Interface chemistry of an antibody Fv designed against a ribonuclease P protein

A surface rich in lysine and arginine, interspersed with serines and hydrophobic side chains, poses a mixed chemical problem: a binder must cover nonpolar groups while compensating the polar ones it removes from water. The target here, the ribonuclease P protein component from Magnetococcales, presented such a surface. No binding was measured, and every structure and outcome described is a prediction.

Target sequence: MQRDASFPRSSRILDGAEFKLVTSSGRKLGGRFFLLFARQVPLERSRLGITVSRKVGNAVVRNRIKRHLREFFRRQRPLLQRGYDWVVIARPQAGGAVAAGLQQDLVKLFAGFVHRD

Starting Fv: VH: QVQLKESGPGLVAPSQSLSITCTVSGFSLSDYGMHWVRQPPGKGLEWLGVIQIDDSTYYNSALMSRVSISKDNSKSQVFLKMKSLQTDDTAMYYCARIFAYDPDEDEDTDYWGQGTSVTVSS VL: QAVVTQESALTTSPGETVTLTCRSSTGDDGYVIDGNWVQEKPDHLFTGLIGGMGDRVPGVPARFSGSLIGDKAALTITGAQTEDEAIYFCALDYGNVWVFGGGTKLTVL

This is the structural model for those sequences.
Amino acid sequence: MQRDASFPRSSRILDGAEFKLVTSSGRKLGGRFFLLFARQVPLERSRLGITVSRKVGNAVVRNRIKRHLREFFRRQRPLLQRGYDWVVIARPQAGGAVAAGLQQDLVKLFAGFVHRD
Amino acid sequence: QVQLKESGPGLVAPSQSLSITCTVSGFSLSDYGMHWVRQPPGKGLEWLGVIQIDDSTYYNSALMSRVSISKDNSKSQVFLKMKSLQTDDTAMYYCARIFAYDPDEDEDTDYWGQGTSVTVSS
Amino acid sequence: QAVVTQESALTTSPGETVTLTCRSSTGDDGYVIDGNWVQEKPDHLFTGLIGGMGDRVPGVPARFSGSLIGDKAALTITGAQTEDEAIYFCALDYGNVWVFGGGTKLTVL
Repeated sequence: MQRDASFPRSSRILDGAEFKLVTSSGRKLGGRFFLLFARQVPLERSRLGITVSRKVGNAVVRNRIKRHLREFFRRQRPLLQRGYDWVVIARPQAGGAVAAGLQQDLVKLFAGFVHRD
Repeated sequence: QVQLKESGPGLVAPSQSLSITCTVSGFSLSDYGMHWVRQPPGKGLEWLGVIQIDDSTYYNSALMSRVSISKDNSKSQVFLKMKSLQTDDTAMYYCARIFAYDPDEDEDTDYWGQGTSVTVSS
Repeated sequence: QAVVTQESALTTSPGETVTLTCRSSTGDDGYVIDGNWVQEKPDHLFTGLIGGMGDRVPGVPARFSGSLIGDKAALTITGAQTEDEAIYFCALDYGNVWVFGGGTKLTVL
């Protein structure tokens, strides 16, 4: 059970067509290390698709960045507005970033989607 | 392979409407959003709008009362309609598959049509 | 109503490095936005250079790179060539609404 259970299949965008729907139709927000696409959906759930370009680095580097993204989303999901499909794409320059920089960028990108009571 | 071709009226009288058809091949309109862009003679580019794969449309705010974009996926066609044309609407009009990232190929996309000339003359 | 500002003209020489910039009138609203970059050559030949990820469109020579310099999007040509003489447009994305800059005429002498 190594897989991050806090990131279950129902929380993931697994279909390529759905992925493209978000990246083609969603609102784009640009960060230093990541792009965020957000598409409002009629469902009361939030799903996350993650892409890390091969240009970011080797498999070790890419897996480190995927792990940061999954951990960030796991921690933030209870605080985020529902009814969005998100796609996060790591930019090539993310490969050289330290963990704190990745975290700051993600916090800034998702700030507008934090749930308000 | 990927081809985009605009077909329009050429000449339009002032106050009349414009219709341009973009016919695409080499890809499906269910997979990509399509943009319309124009360039008046001797001037820069002006983005007109986009129709996304879910049929949502977004327009240049200065033109949104006059511009409409639609498509027919089964015919591989995207349509630009503009009303109340004036002489300053004279331009080359382009459809384009641009500003999109293809996550399957990990690449940005850029394909432009040849453009069609539209002259608005009294 | 966002306005996107570019240098109107720049001159460089073969082998030199030149940087074109692109700035939003509204700032970045707390974000740094890479521009999409498009080259225009005669007659109305448009070629995308830098796409939405801030990376080169396939087939674009490696001398072209996109970046951020402060609050501006930038296109850098490292080792300019005479065939790079063209008009360069940037486009910024304001949530599915794009705005082109006025274009930069690059002269390579």

Numbering runs sequentially along each chain and follows no antibody scheme. Binder residues are marked heavy or light, and all others belong to the target.

Against the starting design, heavy D106->E / light V32->P / light N96->Y was predicted to give a poorer binder. Heavy D106 had hydrogen-bonded to S53 and the R54 backbone, light N96 had bonded to the S25 backbone, and light V32 had grazed G30. The variant could not be placed reliably, so the cause remained unclear.

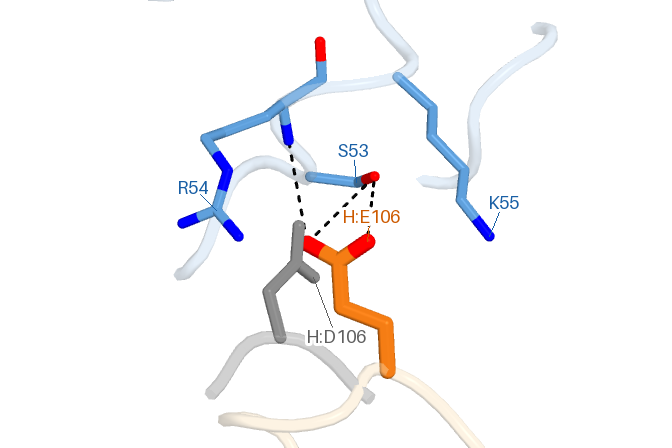
Heavy D106->E near S53, R54 and K55, with the old side chain gray, the new one orange and target residues blue. Each close-up shows one of several predicted models, with close polar atoms joined by dashes; only those that persist from model to model count as bonds in the text.

Benchmarked against the starting design, heavy Y101->S / heavy D106->L / light D34->Y / light N96->R ranked far lower for predicted binding. The changes removed the ring resting on I89, the carboxylate paired with R91, and the residues bonded to S53, R54 and S25. Any of these losses could have mattered, and the new geometry was uncertain.

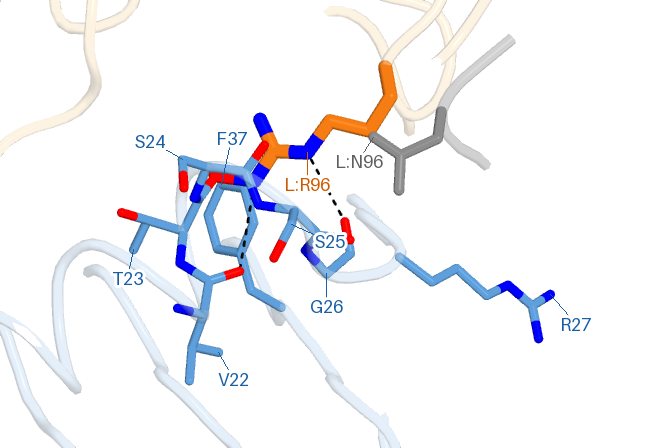
Light N96->R beside the target stretch V22 to R27.

Light Y31->M tended to leave predicted binding alone and was not kept. The tyrosine, in CDR-L1, had lain against L29, G30, K108 and L109, whereas methionine reached only K108. The ring's broader contact apparently added little in this pose.

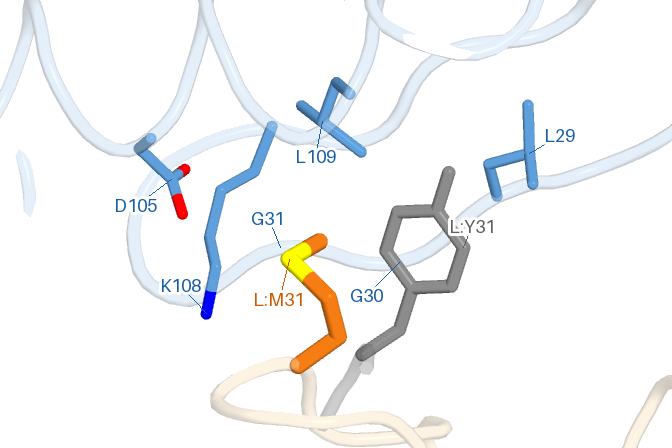
Light Y31->M among L29, G30, K108 and L109.

Following light N96->E, the modelled complex was far less stable. The CDR-L3 asparagine had hydrogen-bonded to the S25 backbone, and no dependable pose emerged for glutamate. An amide can donate a hydrogen bond to a backbone carbonyl and a carboxylate cannot, which may explain why an acid fared badly even on a basic target.

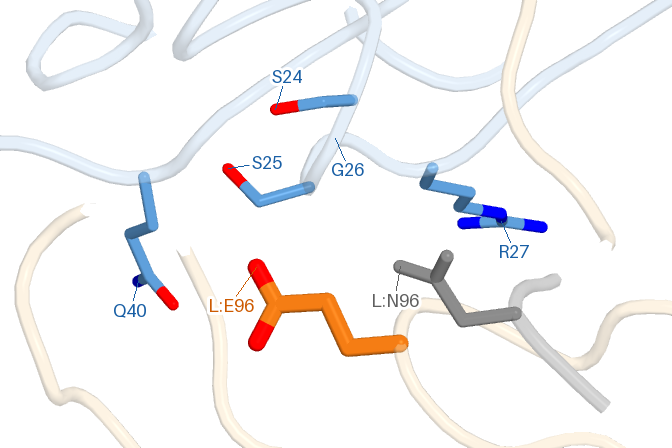
Light N96->E near S24, S25, G26 and R27.

Still against the starting design, heavy Y101->L / light Y31->T / light D93->W was predicted to weaken binding. It removed the rings contacting I89 and the patch around L29, and put a bulky indole where aspartate had brushed K28. Without a reliable structure, these effects could not be separated.

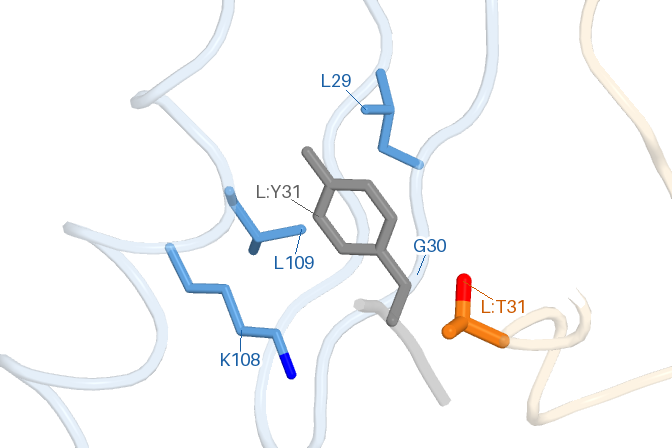
Light Y31->T, laid onto the earlier design's pose, with L29, G30, K108 and L109.

The heavy P103->M variant ranked higher for predicted binding than the start and became the best design so far. Proline in this CDR-H3 position had touched F19 and K20; methionine lay against L14, G16 and F19. The pose shifted, bringing heavy A100 onto S24 and giving heavy Y101 packing and a backbone hydrogen bond with T23, while heavy D106 lost its hold on S53 and R54. The longer nonpolar side chain probably suited the leucine and phenylalanine patch, although freeing the backbone from proline may also have helped.

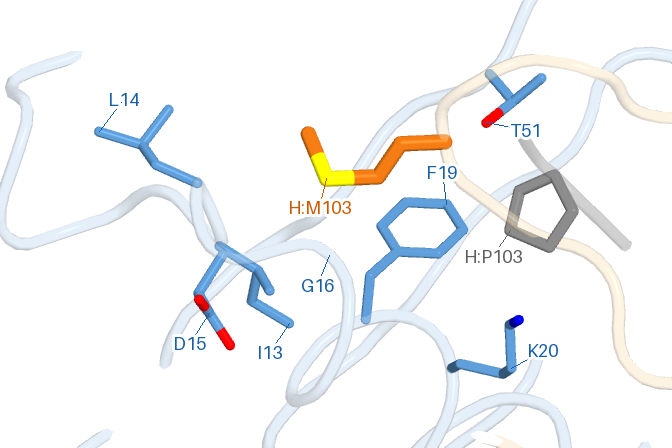
Heavy P103->M with L14, G16, F19 and K20.

Heavy D54->E / heavy Y101->F / light Y31->L / light D55->S had little effect on computed binding and was set aside. Heavy E54 stayed on L21 but exchanged the R39 salt bridge for a hydrogen bond to S25. Light L31 reached K108, and light S55, like the aspartate, only skimmed K55. Heavy F101 preserved the tyrosine's contacts with T23, L35, F37 and I89, suggesting that the hydroxyl was dispensable.

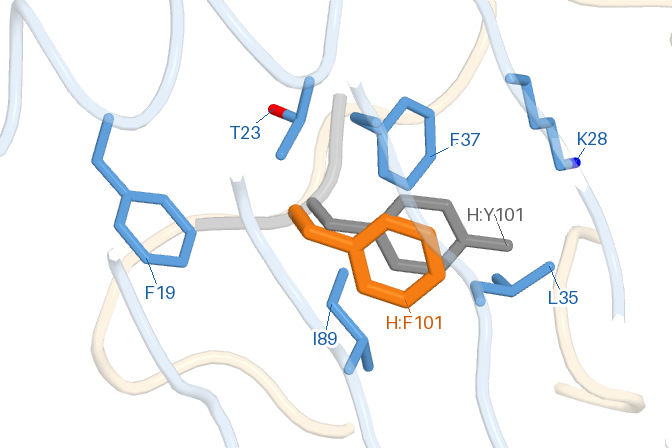
Heavy Y101->F with T23, L35, F37 and I89.

Following light G95->N / light N96->H, the complex was predicted to be more stable, and both changes were carried forward. Where glycine had scarcely met the target, light N95 lay against R27 and hydrogen-bonded to the K28 backbone. Light H96 replaced the asparagine's bond to S25 with bonds to the S24 and G26 backbone, and light D93 gained a salt bridge with K28. Fuller pairing with exposed main chain plausibly explained the gain, though neither change was tested alone.

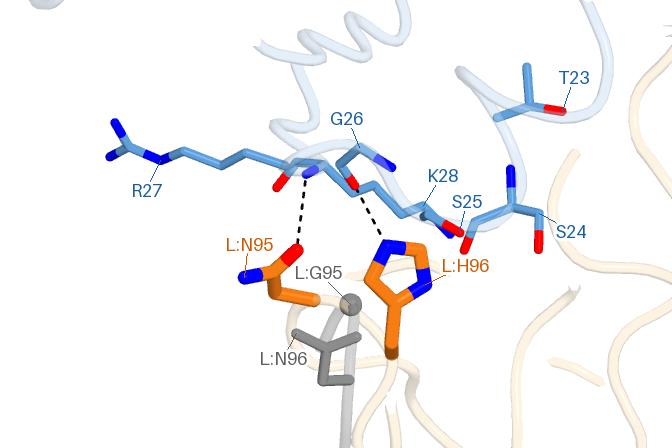
Light G95->N / light N96->H along T23 to K28, with the old binder laid onto the new pose.

Against the best design so far, heavy D102->G / light V32->P / light G54->D was predicted to make a better binder, and all three were retained. Heavy G102 formed a backbone hydrogen bond to T51, which the aspartate had only grazed. Light P32 traded the valine's contacts with G30 and G31 for a backbone bond to R91. Light D54, at a previously unengaged CDR-L2 position, formed a salt bridge with K55. Both loop geometry and charge pairing may have contributed.

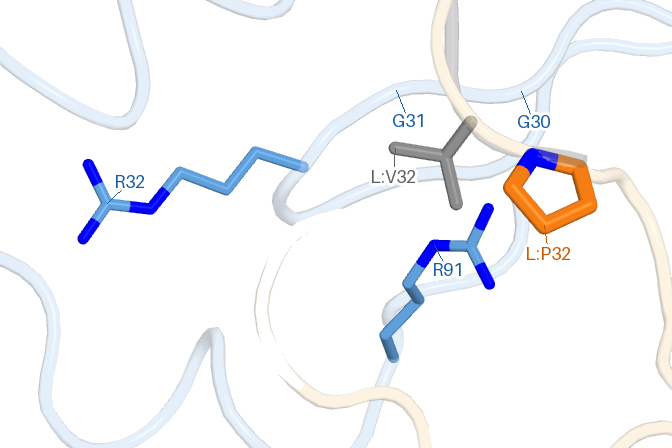
Light V32->P near G30, G31, R32 and R91.

Benchmarked against that design, light H96->Y ranked far lower for predicted binding. Tyrosine kept the histidine's contacts with S25, G26 and K28, and added packing on S24 and a bond to the S25 backbone. However, heavy I53 and heavy D54 lost their backbone bonds to S25. The larger ring may have gained its contacts at the expense of CDR-H2, which shared this stretch of the target.

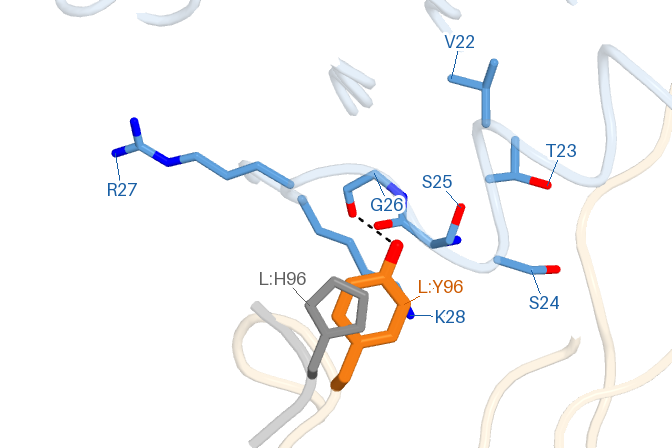
Light H96->Y with S24, S25, G26 and K28.

Heavy I53->Y sharply worsened computed binding. Isoleucine had rested on L21 and S24, with its backbone bonded to S25. Tyrosine added packing on K20 and bonded to the A17, K20 and L21 backbone, but heavy positions 52 to 54 lost contacts with S25. Here too, a large ring seemed to disturb the fit of CDR-H2.

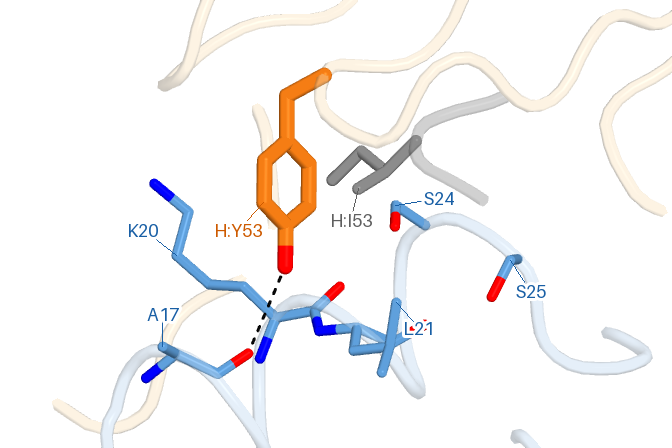
Heavy I53->Y with A17, K20, L21, S24 and S25.

Following heavy Q52->N / heavy I98->F / light I33->V / light D93->E, the modelled complex was more stable, and this became the best design so far. Light E93 kept the salt bridge to K28 and, being longer, also packed against that lysine. Heavy N52 stayed on S25, light V33 stayed on K28, L29, L35 and F37, and heavy position 98 made no lasting contact before or after. Elsewhere, heavy Y32 gained a hydrogen bond to K20, while CDR-H2 lost its backbone bonds to S25 and its salt bridge to R39. Those bonds were evidently not essential, so their loss may not fully explain the two preceding results. No single change could be credited.

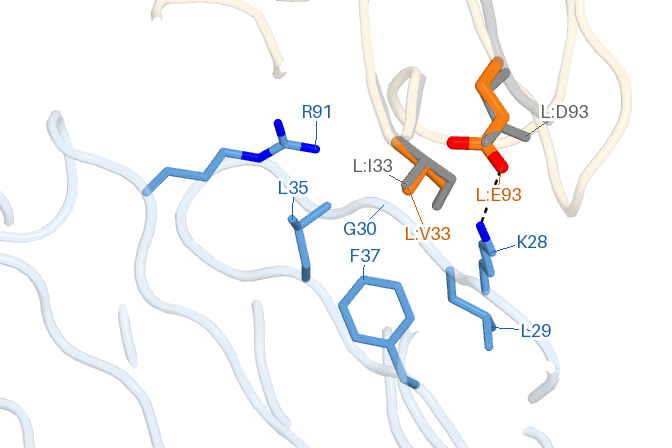
Light I33->V / light D93->E with K28, L29, L35 and F37.

Against this design, heavy Y58->R / light Y31->E / light H96->N was predicted to give a much poorer binder. Light E31 lost the tyrosine's packing on G30, G31 and R32, and light N96 merely brushed S24, giving up the histidine's hold on S25, G26 and K28. Heavy position 58 remained unengaged. Neighbouring CDR-L1 residues also lost contacts with R91, L35 and F37, suggesting a wider loosening that new salt bridges to K28 and R39 did not offset.

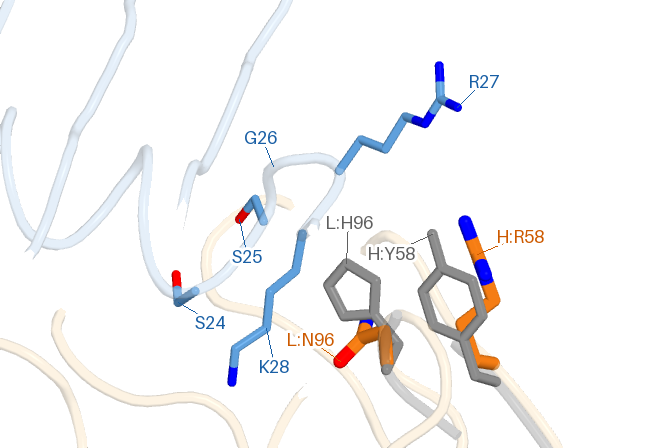
Light H96->N / heavy Y58->R with the target stretch S24 to K28.

The heavy E105->V / light M53->Y variant ranked lower for predicted binding than the best design so far. Heavy E105 had lain against S53 and held R54 through both a salt bridge and a hydrogen bond to its backbone; valine made no persistent contact. The bond from heavy G102 to T51 also disappeared. Light position 53 only grazed R91 in either form, making loss of the glutamate the likelier, though unproven, cause.

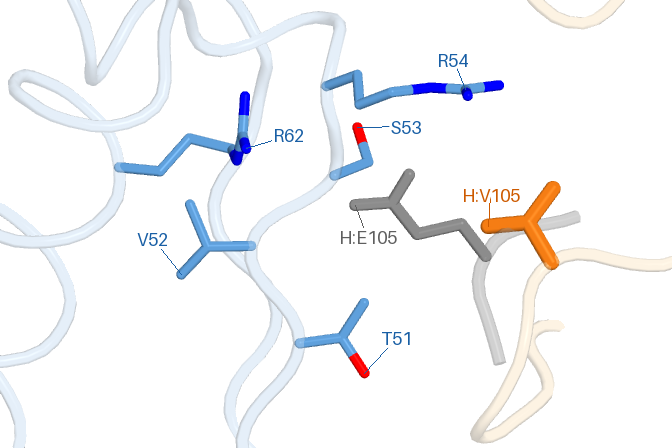
Heavy E105->V near T51, S53 and R54.

Heavy Y101->H tended to leave predicted binding unchanged and was not adopted. Histidine kept the backbone bond to T23 and the packing on T23, F37 and I89, but no longer reached L35. A smaller, more polar ring thus appeared adequate on this surface.

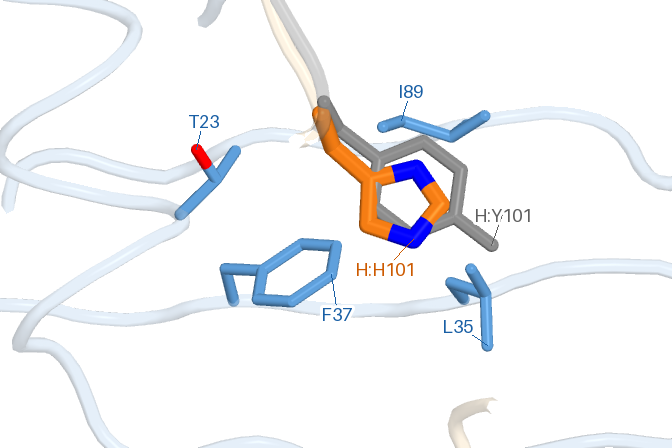
Heavy Y101->H with T23, L35, F37 and I89.

Following heavy G33->S / heavy I53->M / light D55->E, the modelled complex was about equally stable, and the changes were not kept. Heavy S33 turned a glancing contact with S24 into a hydrogen bond. Heavy M53 covered K20, L21 and S24 as isoleucine had and added a backbone bond to S24, while light E55 preserved the salt bridge to K55. The added bonds may only have repaid the cost of displacing water.

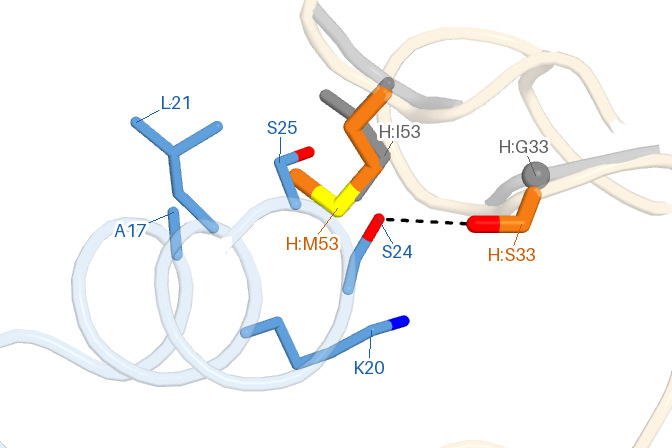
Heavy G33->S / heavy I53->M with K20, L21, S24 and S25.

The best design overall carried heavy Q52->N / I98->F / D102->G / P103->M and light V32->P / I33->V / G54->D / D93->E / G95->N / N96->H. It ranked far above the start for predicted binding, and its interface was modelled with confidence.

Final Fv: VH: QVQLKESGPGLVAPSQSLSITCTVSGFSLSDYGMHWVRQPPGKGLEWLGVINIDDSTYYNSALMSRVSISKDNSKSQVFLKMKSLQTDDTAMYYCARFFAYGMDEDEDTDYWGQGTSVTVSS VL: QAVVTQESALTTSPGETVTLTCRSSTGDDGYPVDGNWVQEKPDHLFTGLIGGMDDRVPGVPARFSGSLIGDKAALTITGAQTEDEAIYFCALEYNHVWVFGGGTKLTVL

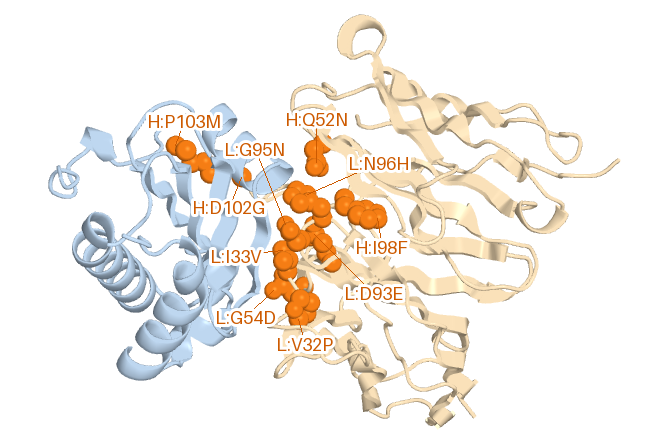
The whole final complex, with the target pale blue, the binder pale orange and side chains that differ from the start as orange spheres.

On the target's nonpolar surfaces, the predictions favored methionine at heavy 103 against L14 and F19, the only gain traced to a single change. They were compatible with tyrosine, histidine or, within a combined variant, phenylalanine at heavy 101 over F37 and I89. Nonaromatic hydrophobic residues suited light 33, on L29, L35 and F37, and heavy 53, on L21. Light Y31 covered G30 to R32 in the final pose, although it had been replaceable earlier.

Around this core, the favored designs placed acids directly opposite basic residues: heavy 105 at R54, light 54 and 55 at K55, and light 93 at K28. They paired light N95 and light H96 with the target backbone at K28 and G26, and used glycine at heavy 102 and proline at light 32 for main-chain bonds to T51 and R91. Most of these preferences rested on combined changes. The predictions argued most clearly against glutamate or tyrosine at light 96 and tyrosine at heavy 53, and more tentatively against removing the ring at heavy 101 or the acid at heavy 105. Near S24 and S25, where heavy and light loops met, they favored moderately sized side chains over larger rings that made more contacts of their own.